Side-chain substitutions in a minibinder against CG4456

The target is the rhodanese domain-containing protein CG4456 from Endopterygota, or possibly one domain of it.

Target sequence: MIGAKVLKYDRCAAPKSLTKATRLMEYSNAWPSFVKHYCSVINDIEIVSYEYIKQLKNRPNILLIDVREPQELKETGQIPSSINIPLGQIANELGPNVDRDTFKAKYGREKPEKNSEIIFHCRIGKRSQNAAELARTLGFQNTKNYLGSWLEWAEKEGLPK

Starting binder sequence: DLYEEALKLASSQGMSKEAFEAVVENLLKRDMKDPKSLSKEIRRELIIIFLAHRFENILNDKKD

The two are predicted to dock like this:
Amino acid sequence: MIGAKVLKYDRCAAPKSLTKATRLMEYSNAWPSFVKHYCSVINDIEIVSYEYIKQLKNRPNILLIDVREPQELKETGQIPSSINIPLGQIANELGPNVDRDTFKAKYGREKPEKNSEIIFHCRIGKRSQNAAELARTLGFQNTKNYLGSWLEWAEKEGLPK
Amino acid sequence: DLYEEALKLASSQGMSKEAFEAVVENLLKRDMKDPKSLSKEIRRELIIIFLAHRFENILNDKKD
């Protein structure tokens, strides 16, 4: 619910210029259920706790992805066992352009299957919400957001924010 | 036009054309089975509009 409060409704709303840009939207009676259908793809992103993240060392089949830019990781460090894929590269790296062997060579982890559990985090949880939703549009069915993200992790671990 | 506008937004965040097309095709695959209301071409255009809005939001969120 917390992630939904942040940006859920704005993210599902049509663009302000939609009626002007979508001349084929003359079938306007279908648009509300169309938007609701596709927004349901991203509506149920589960929020996970710091304690859940602490347990990931015992769950090697769960992939934790830090979507911050690499310079941010250089400045603060990263959560153990996480891999770094910047938000702008999520669709490229999880999509069909990067095969399993390439992903494994690059990240040292198996490329996730569509039903694999994938957790995203960033600095404050906004970019990672976007990443989890984007992965859903690629067909990954079990994406989650560590909403506390680096700020919470750093506070609880005594690390730089 | 609309396709190119959405692709431009996707590209501005670093997404390749191939990745953008994979998202479109996956959403088409998930589409509702309602053959009376919407052709595949119309559904594809609606998906592109939906994605353009998503990409605008992603660009705004990269600033935090």

All structures and changes in binding described here are computed predictions, not laboratory measurements.

The starting design is the first incumbent, the best design so far, on which each variant is built. The first substitution is A to M at position 22, where the binder's alanine, in helix 2, rests against target P96. Predicted affinity for the target, with the incumbent as reference, decreases sharply. The variant has no reliably modelled placement on the target, which suggests that the space beside the proline is too shallow for methionine.

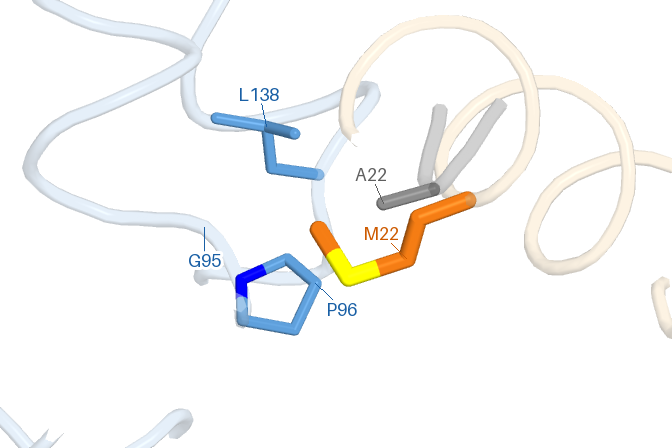
A to M at binder position 22 near target G95, P96 and L138, with the old side chain gray, the new one orange and target residues blue, as in all the close-ups. Only one of the repeated predictions is pictured each time, with dashes for its possible hydrogen bonds; the description keeps to bonds found in a majority of the models.

The next variant changes E to Y at position 45, in helix 3, where the glutamate makes no consistent contact with the target. This likely makes a looser binder than the incumbent. The modelled complex is uncertain, so contacts offer no explanation, although a bulky ring may be hard to accommodate here.

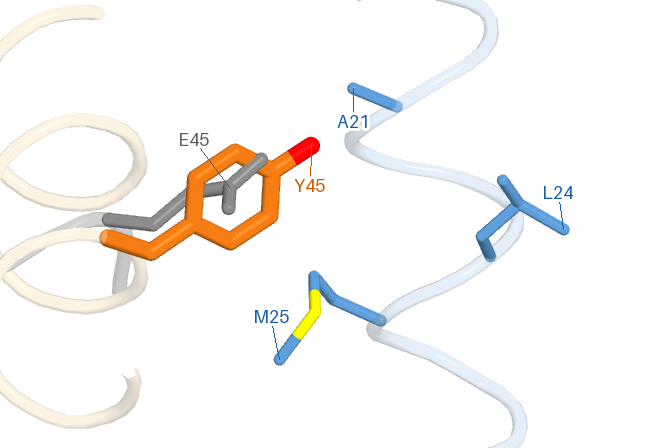
E to Y at binder position 45, with target A21, L24 and M25.

Binder H53, also in helix 3, hydrogen-bonds to the backbone of target A13 and lies along the A13 to P15 loop. Benchmarked against the incumbent, the variant with H to L at position 53 ranks lower for predicted binding. Leucine touches target P15, K20 and W31, but its side chain cannot hydrogen-bond. Binder G14 and S16 also lose backbone hydrogen bonds to the target's Q89 and N92 region, so the histidine may help to position the whole binder.

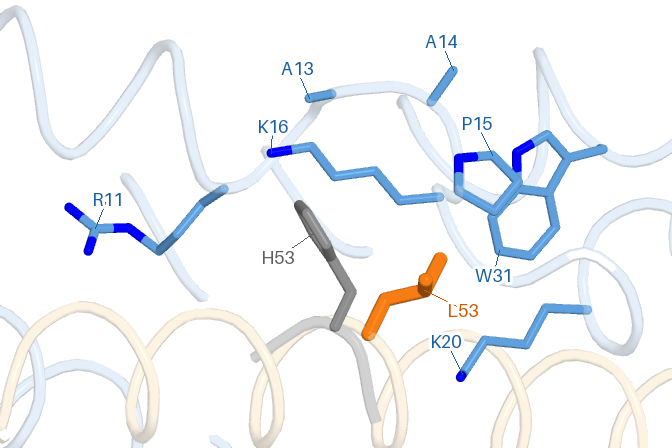
H to L at binder position 53, with target A13, A14, P15, K20 and W31.

The substitution L to A at position 27 shortens a helix 2 residue that contacts target Y38 and T137 and hydrogen-bonds to Y38 through its backbone. The variant's affinity probably sinks far below the incumbent's. No dependable binding arrangement emerges. Alanine has the same backbone atoms, so the missing hydrophobic bulk is the likely cause.

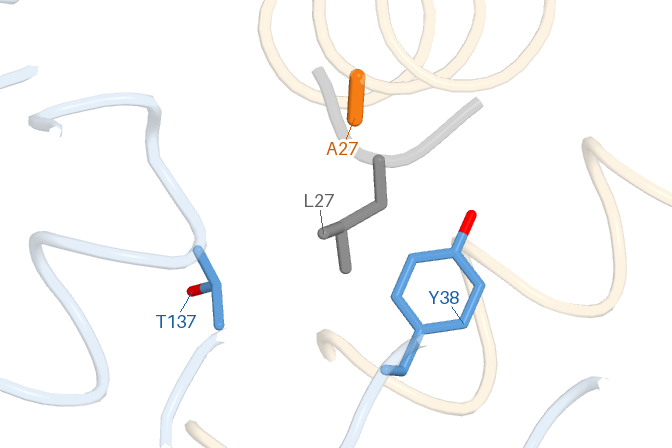
L to A at binder position 27, with target Y38 and T137.

Binder F50, in helix 3, sits against target F34, Y38 and C39. When F to V at position 50 is evaluated for its effect on binding, the prediction is strongly unfavorable. The variant's position on the target is unresolved. Valine is hydrophobic, but it probably lacks the reach and flat face needed to meet the target's aromatic rings.

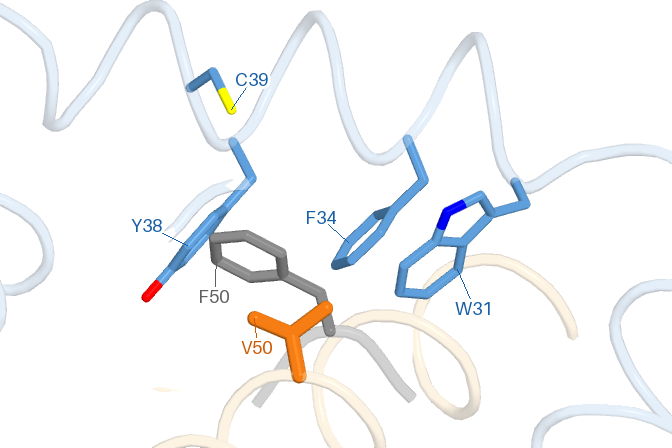
F to V at binder position 50, with target W31, F34, Y38 and C39.

Further along helix 3, the asparagine replaced by N to R at position 57 only grazes target R11 and N130. Computed affinity increases relative to the incumbent. The new arginine lies against target R11, while binder H53 gains contact with target C12 and binder D61 loses its salt bridge to R11. Like charges ordinarily repel, but a long side chain offers a broad contact surface, which may outweigh that cost. This variant becomes the incumbent, and R57 is carried forward.

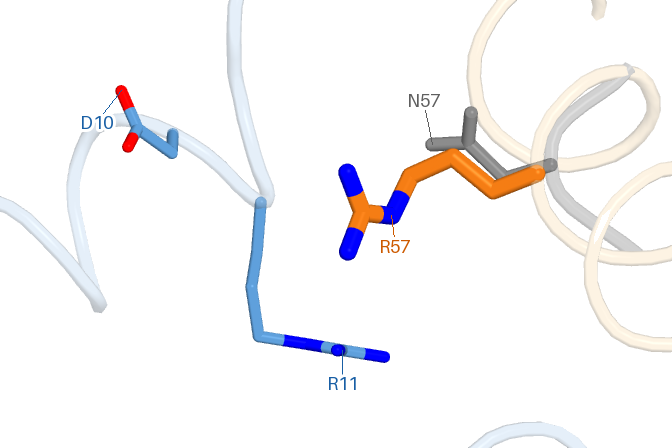
N to R at binder position 57, with target D10 and R11.

The next substitution is A to E at position 19, in helix 2, where the starting design's alanine nestles against target A91 and N92. It likely makes the binder much looser than the incumbent. The prediction settles on no trustworthy complex. Glutamate probably crowds this close approach and partly buries a charge, which is costly without a compensating partner.

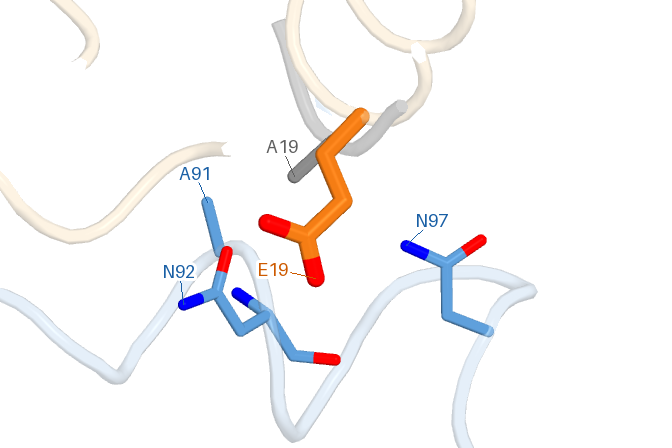
A to E at binder position 19, with the variant laid onto the earlier design's pose beside target A91, N92 and N97.

One turn along the helix, binder V23 contacts target T137 and L138. Set against the incumbent, the variant with V to L at position 23 ranks far lower for predicted binding. Its placement is too uncertain to assign contacts. Both residues are hydrophobic, so shape is the likely difficulty: valine branches at the beta carbon, next to the backbone, whereas leucine branches one carbon further out.

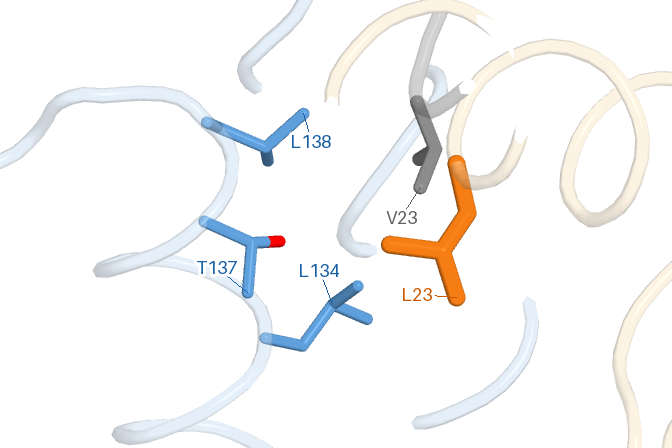
V to L at binder position 23, with target L134, T137 and L138.

The substitution M to A at position 32 trims a binder loop residue that lies across target S33, H37 and Y38. Affinity probably falls well below that of the incumbent. Alanine keeps no lasting target contact, binder D31 loses its backbone hydrogen bond to target H37, and binder G14 and S16 lose theirs to target N92. The long methionine appears to anchor the loop and steady distant contacts.

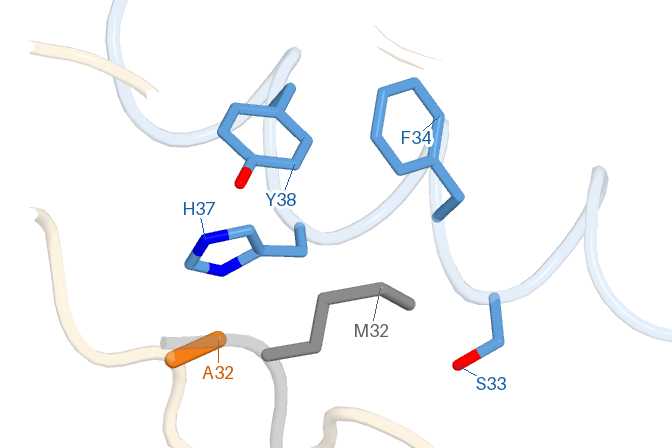
M to A at binder position 32, with target S33, F34, H37 and Y38.

Binder I47, in helix 3, touches target F34 and Y38. For I to V at position 47, the predicted effect on binding is neutral. Valine reaches the same rings, although binder E45 loses a contact with target Y27 that it makes in the incumbent. The extra carbon of isoleucine seems dispensable, and the incumbent stays unchanged.

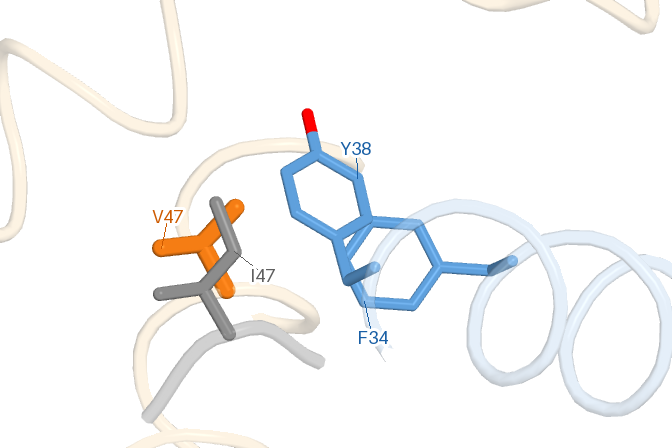
I to V at binder position 47, with target F34 and Y38.

The substitution F to Y at position 50 adds a hydroxyl to the binder ring that meets target F34 and Y38 in the incumbent. Predicted affinity drops steeply by comparison. No convincing complex is obtained, but the hydroxyl may clash or be buried without a hydrogen-bond partner. Together with the valine result, this suggests a site closely matched to phenylalanine in size and polarity.

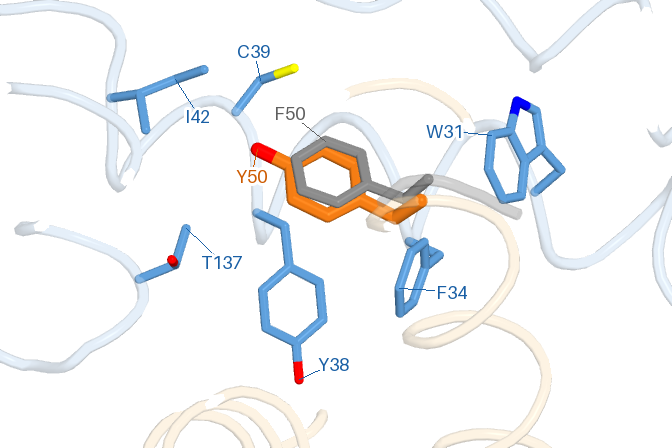
F to Y at binder position 50, with target W31, F34, Y38, C39, I42 and T137.

The binder's last residue, D64, lies against target I124 and K126. Changing D to N at position 64 likely gives a far looser binder than the incumbent. Asparagine only brushes K126. Binder M32 gains contact with target F34, but binder E18 and H53 lose contact with target N97 and C12, respectively. Since asparagine is nearly the same size as aspartate, the negative charge probably matters beside the target's basic K126 and R127.

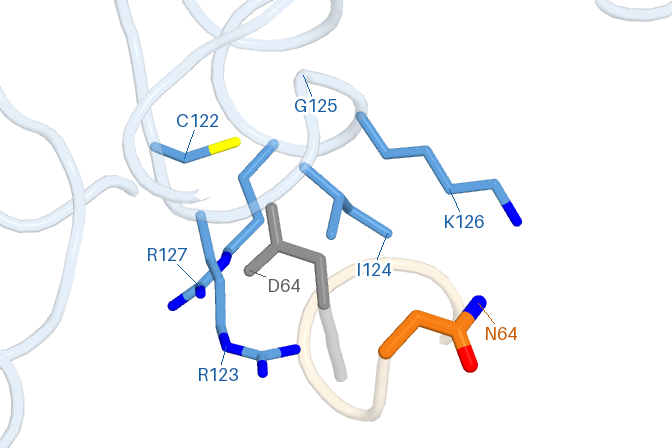
D to N at binder position 64, with target R123, I124, K126 and R127.

The substitution R to Q at position 57 replaces the binder arginine lying against target R11 with a neutral side chain. Measured against the incumbent only by prediction, the variant ranks much lower for binding. Glutamine makes just a glancing contact with target D10. Binder G14 and S16 lose their backbone hydrogen bonds to target N92, and binder M15 leaves target L134. Relieving the like-charge pairing evidently does not compensate for losing arginine's reach or charge.

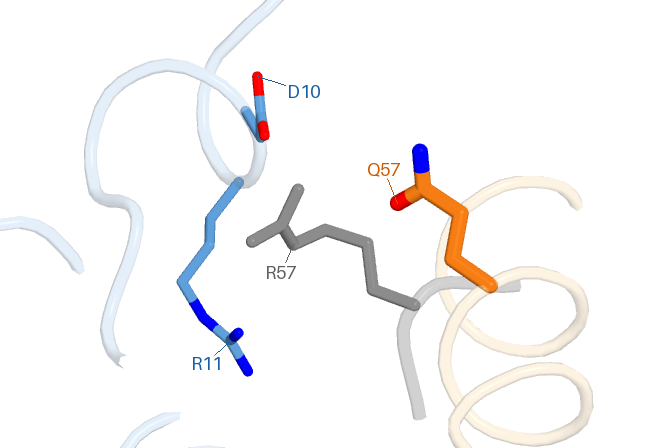
R to Q at binder position 57, with target D10 and R11.

The same arginine and its contact with target R11 are tested by R to K at position 57. This variant's affinity probably stays level with the incumbent's. Lysine hydrogen-bonds to target N130 instead. Binder H53 trades target C12 for Y9, and binder E45 loses target Y27. The variants at position 57 together suggest that a long, positively charged side chain serves better than a neutral amide, perhaps helped by the nearby target D10. The incumbent retains R57.

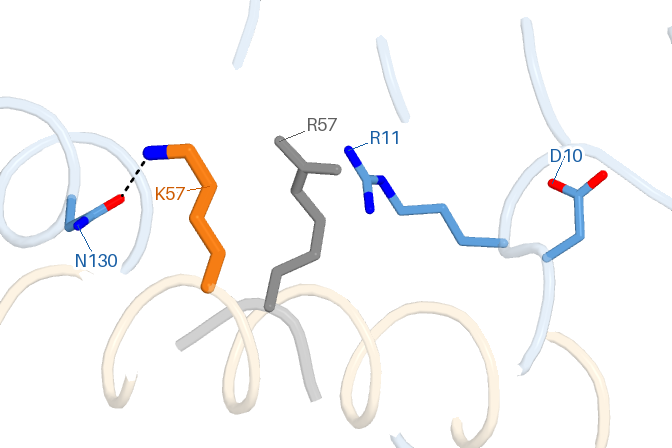
R to K at binder position 57, with target D10, R11 and N130.

The substitution D to F at position 64 puts an aromatic ring in place of the aspartate that contacts target I124 and K126. The computed verdict on binding is unfavorable. Phenylalanine scarcely reaches K126, and binder H53 again loses target C12 while binder M32 gains target F34. Both neutral replacements thus point to a role for the charge, although the contacts do not explain why phenylalanine costs less than asparagine.

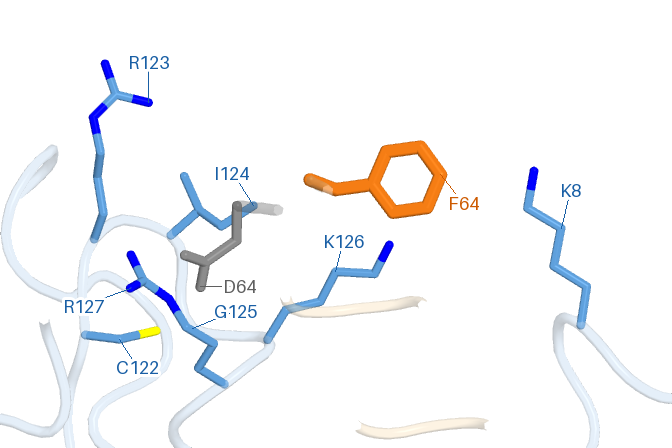
D to F at binder position 64, with target R123, I124, K126 and R127.

The next variant makes V to I at position 23, where the binder's valine meets target T137 and L138. With the incumbent as reference, predicted affinity increases greatly. Isoleucine touches the same residues, and binder M32 gains contact with target F34. That gain also appears in the position 64 variants, so it is unlikely to be the whole explanation. More plausibly, isoleucine keeps valine's beta branch while filling a little more space, which its isomer leucine cannot do in the same way. The variant becomes the incumbent, carrying both I23 and R57.

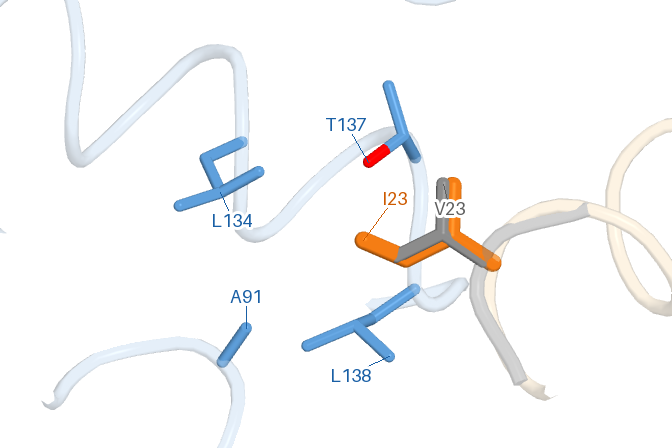
V to I at binder position 23, with target A91, L134, T137 and L138.

In this incumbent, binder E45 forms a salt bridge with target R23 and both touches and hydrogen-bonds to target Y27. The substitution E to Q at position 45 likely makes the binder neither tighter nor looser. Glutamine gives up these interactions and merely skims target L24. Binder R30 gains backbone hydrogen bonds to target H37 and Y38, while binder G14 and D31 lose theirs to target Q89 and H37. The salt bridge may contribute little, or the rearrangement may offset its loss. E45 is retained.

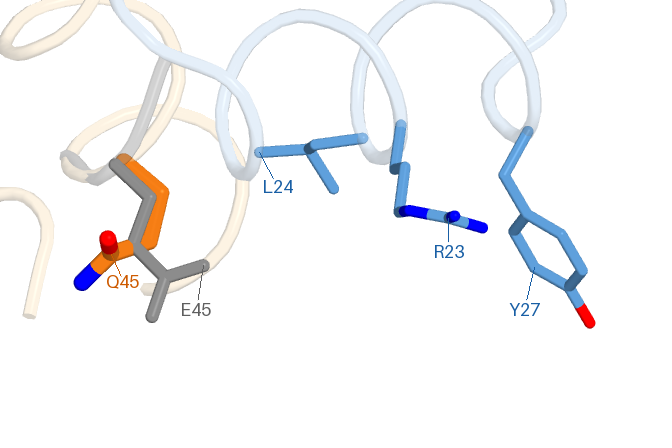
E to Q at binder position 45, with target R23, L24 and Y27.

Neighboring binder L46 sits among target Y27, W31 and F34. Compared with the incumbent, the variant with L to M at position 46 ranks about equally for predicted binding. Methionine meets the same aromatic residues, and binder F50 gains contact with target C39. A flexible hydrophobic side chain of similar size seems to fill the site equally well, and the incumbent keeps L46.

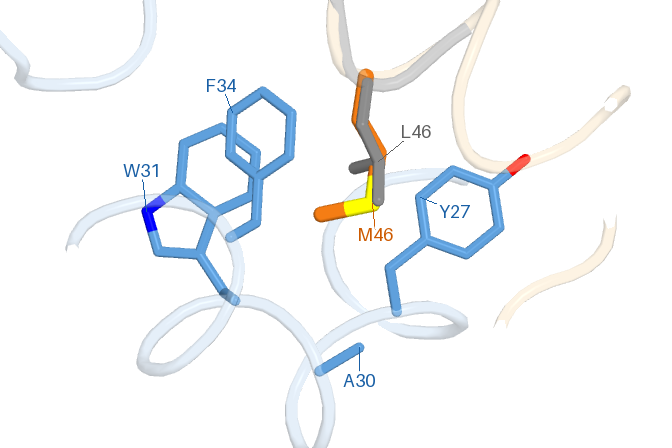
L to M at binder position 46, with target Y27, A30, W31 and F34.

The best design overall combines N to R at position 57 with V to I at position 23. It is predicted to bind far better than the starting design, and its interface is modelled with confidence.

Final binder sequence: DLYEEALKLASSQGMSKEAFEAIVENLLKRDMKDPKSLSKEIRRELIIIFLAHRFERILNDKKD

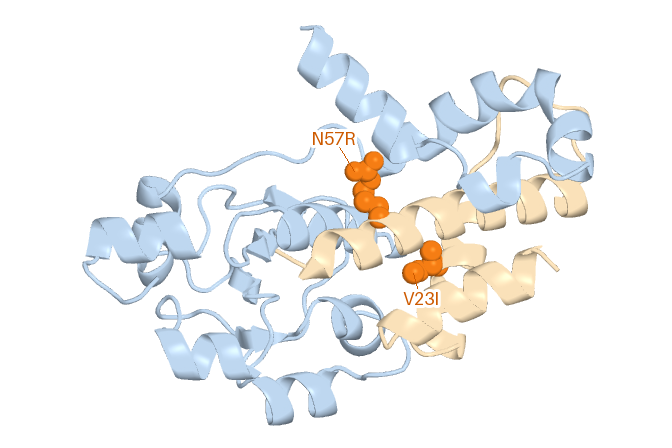
The final complex, with the target pale blue, the binder pale orange and the side chains that differ from the start shown as orange spheres.

For this target, the predictions favor closely fitted hydrophobic side chains at the center of the interface. Binder position 23 prefers isoleucine against target T137 and L138, with valine behind it and leucine to be avoided. Binder L27, M32 and F50 gather around target Y38, and each loses much predicted affinity when shortened. Position 50 also does poorly with tyrosine. Binder positions 46 and 47 are more forgiving, accepting methionine and valine, respectively. Small residues are favored at binder positions 19 and 22, where glutamate and methionine seem not to fit beside target A91 and P96.

Toward the binder's C terminus, the predictions favor particular polar side chains over neutral or hydrophobic replacements: histidine at position 53 to hydrogen-bond with the target backbone around A13, arginine or lysine at position 57 near target D10 and R11, and aspartate at position 64, which in the final model forms a salt bridge with target R127. Binder position 45 tolerates glutamate or glutamine, whereas tyrosine is disfavored. Finally, the backbone hydrogen bonds from binder G14 and S16 to target N92 appear worth preserving, since they disappear in several variants predicted to bind more weakly.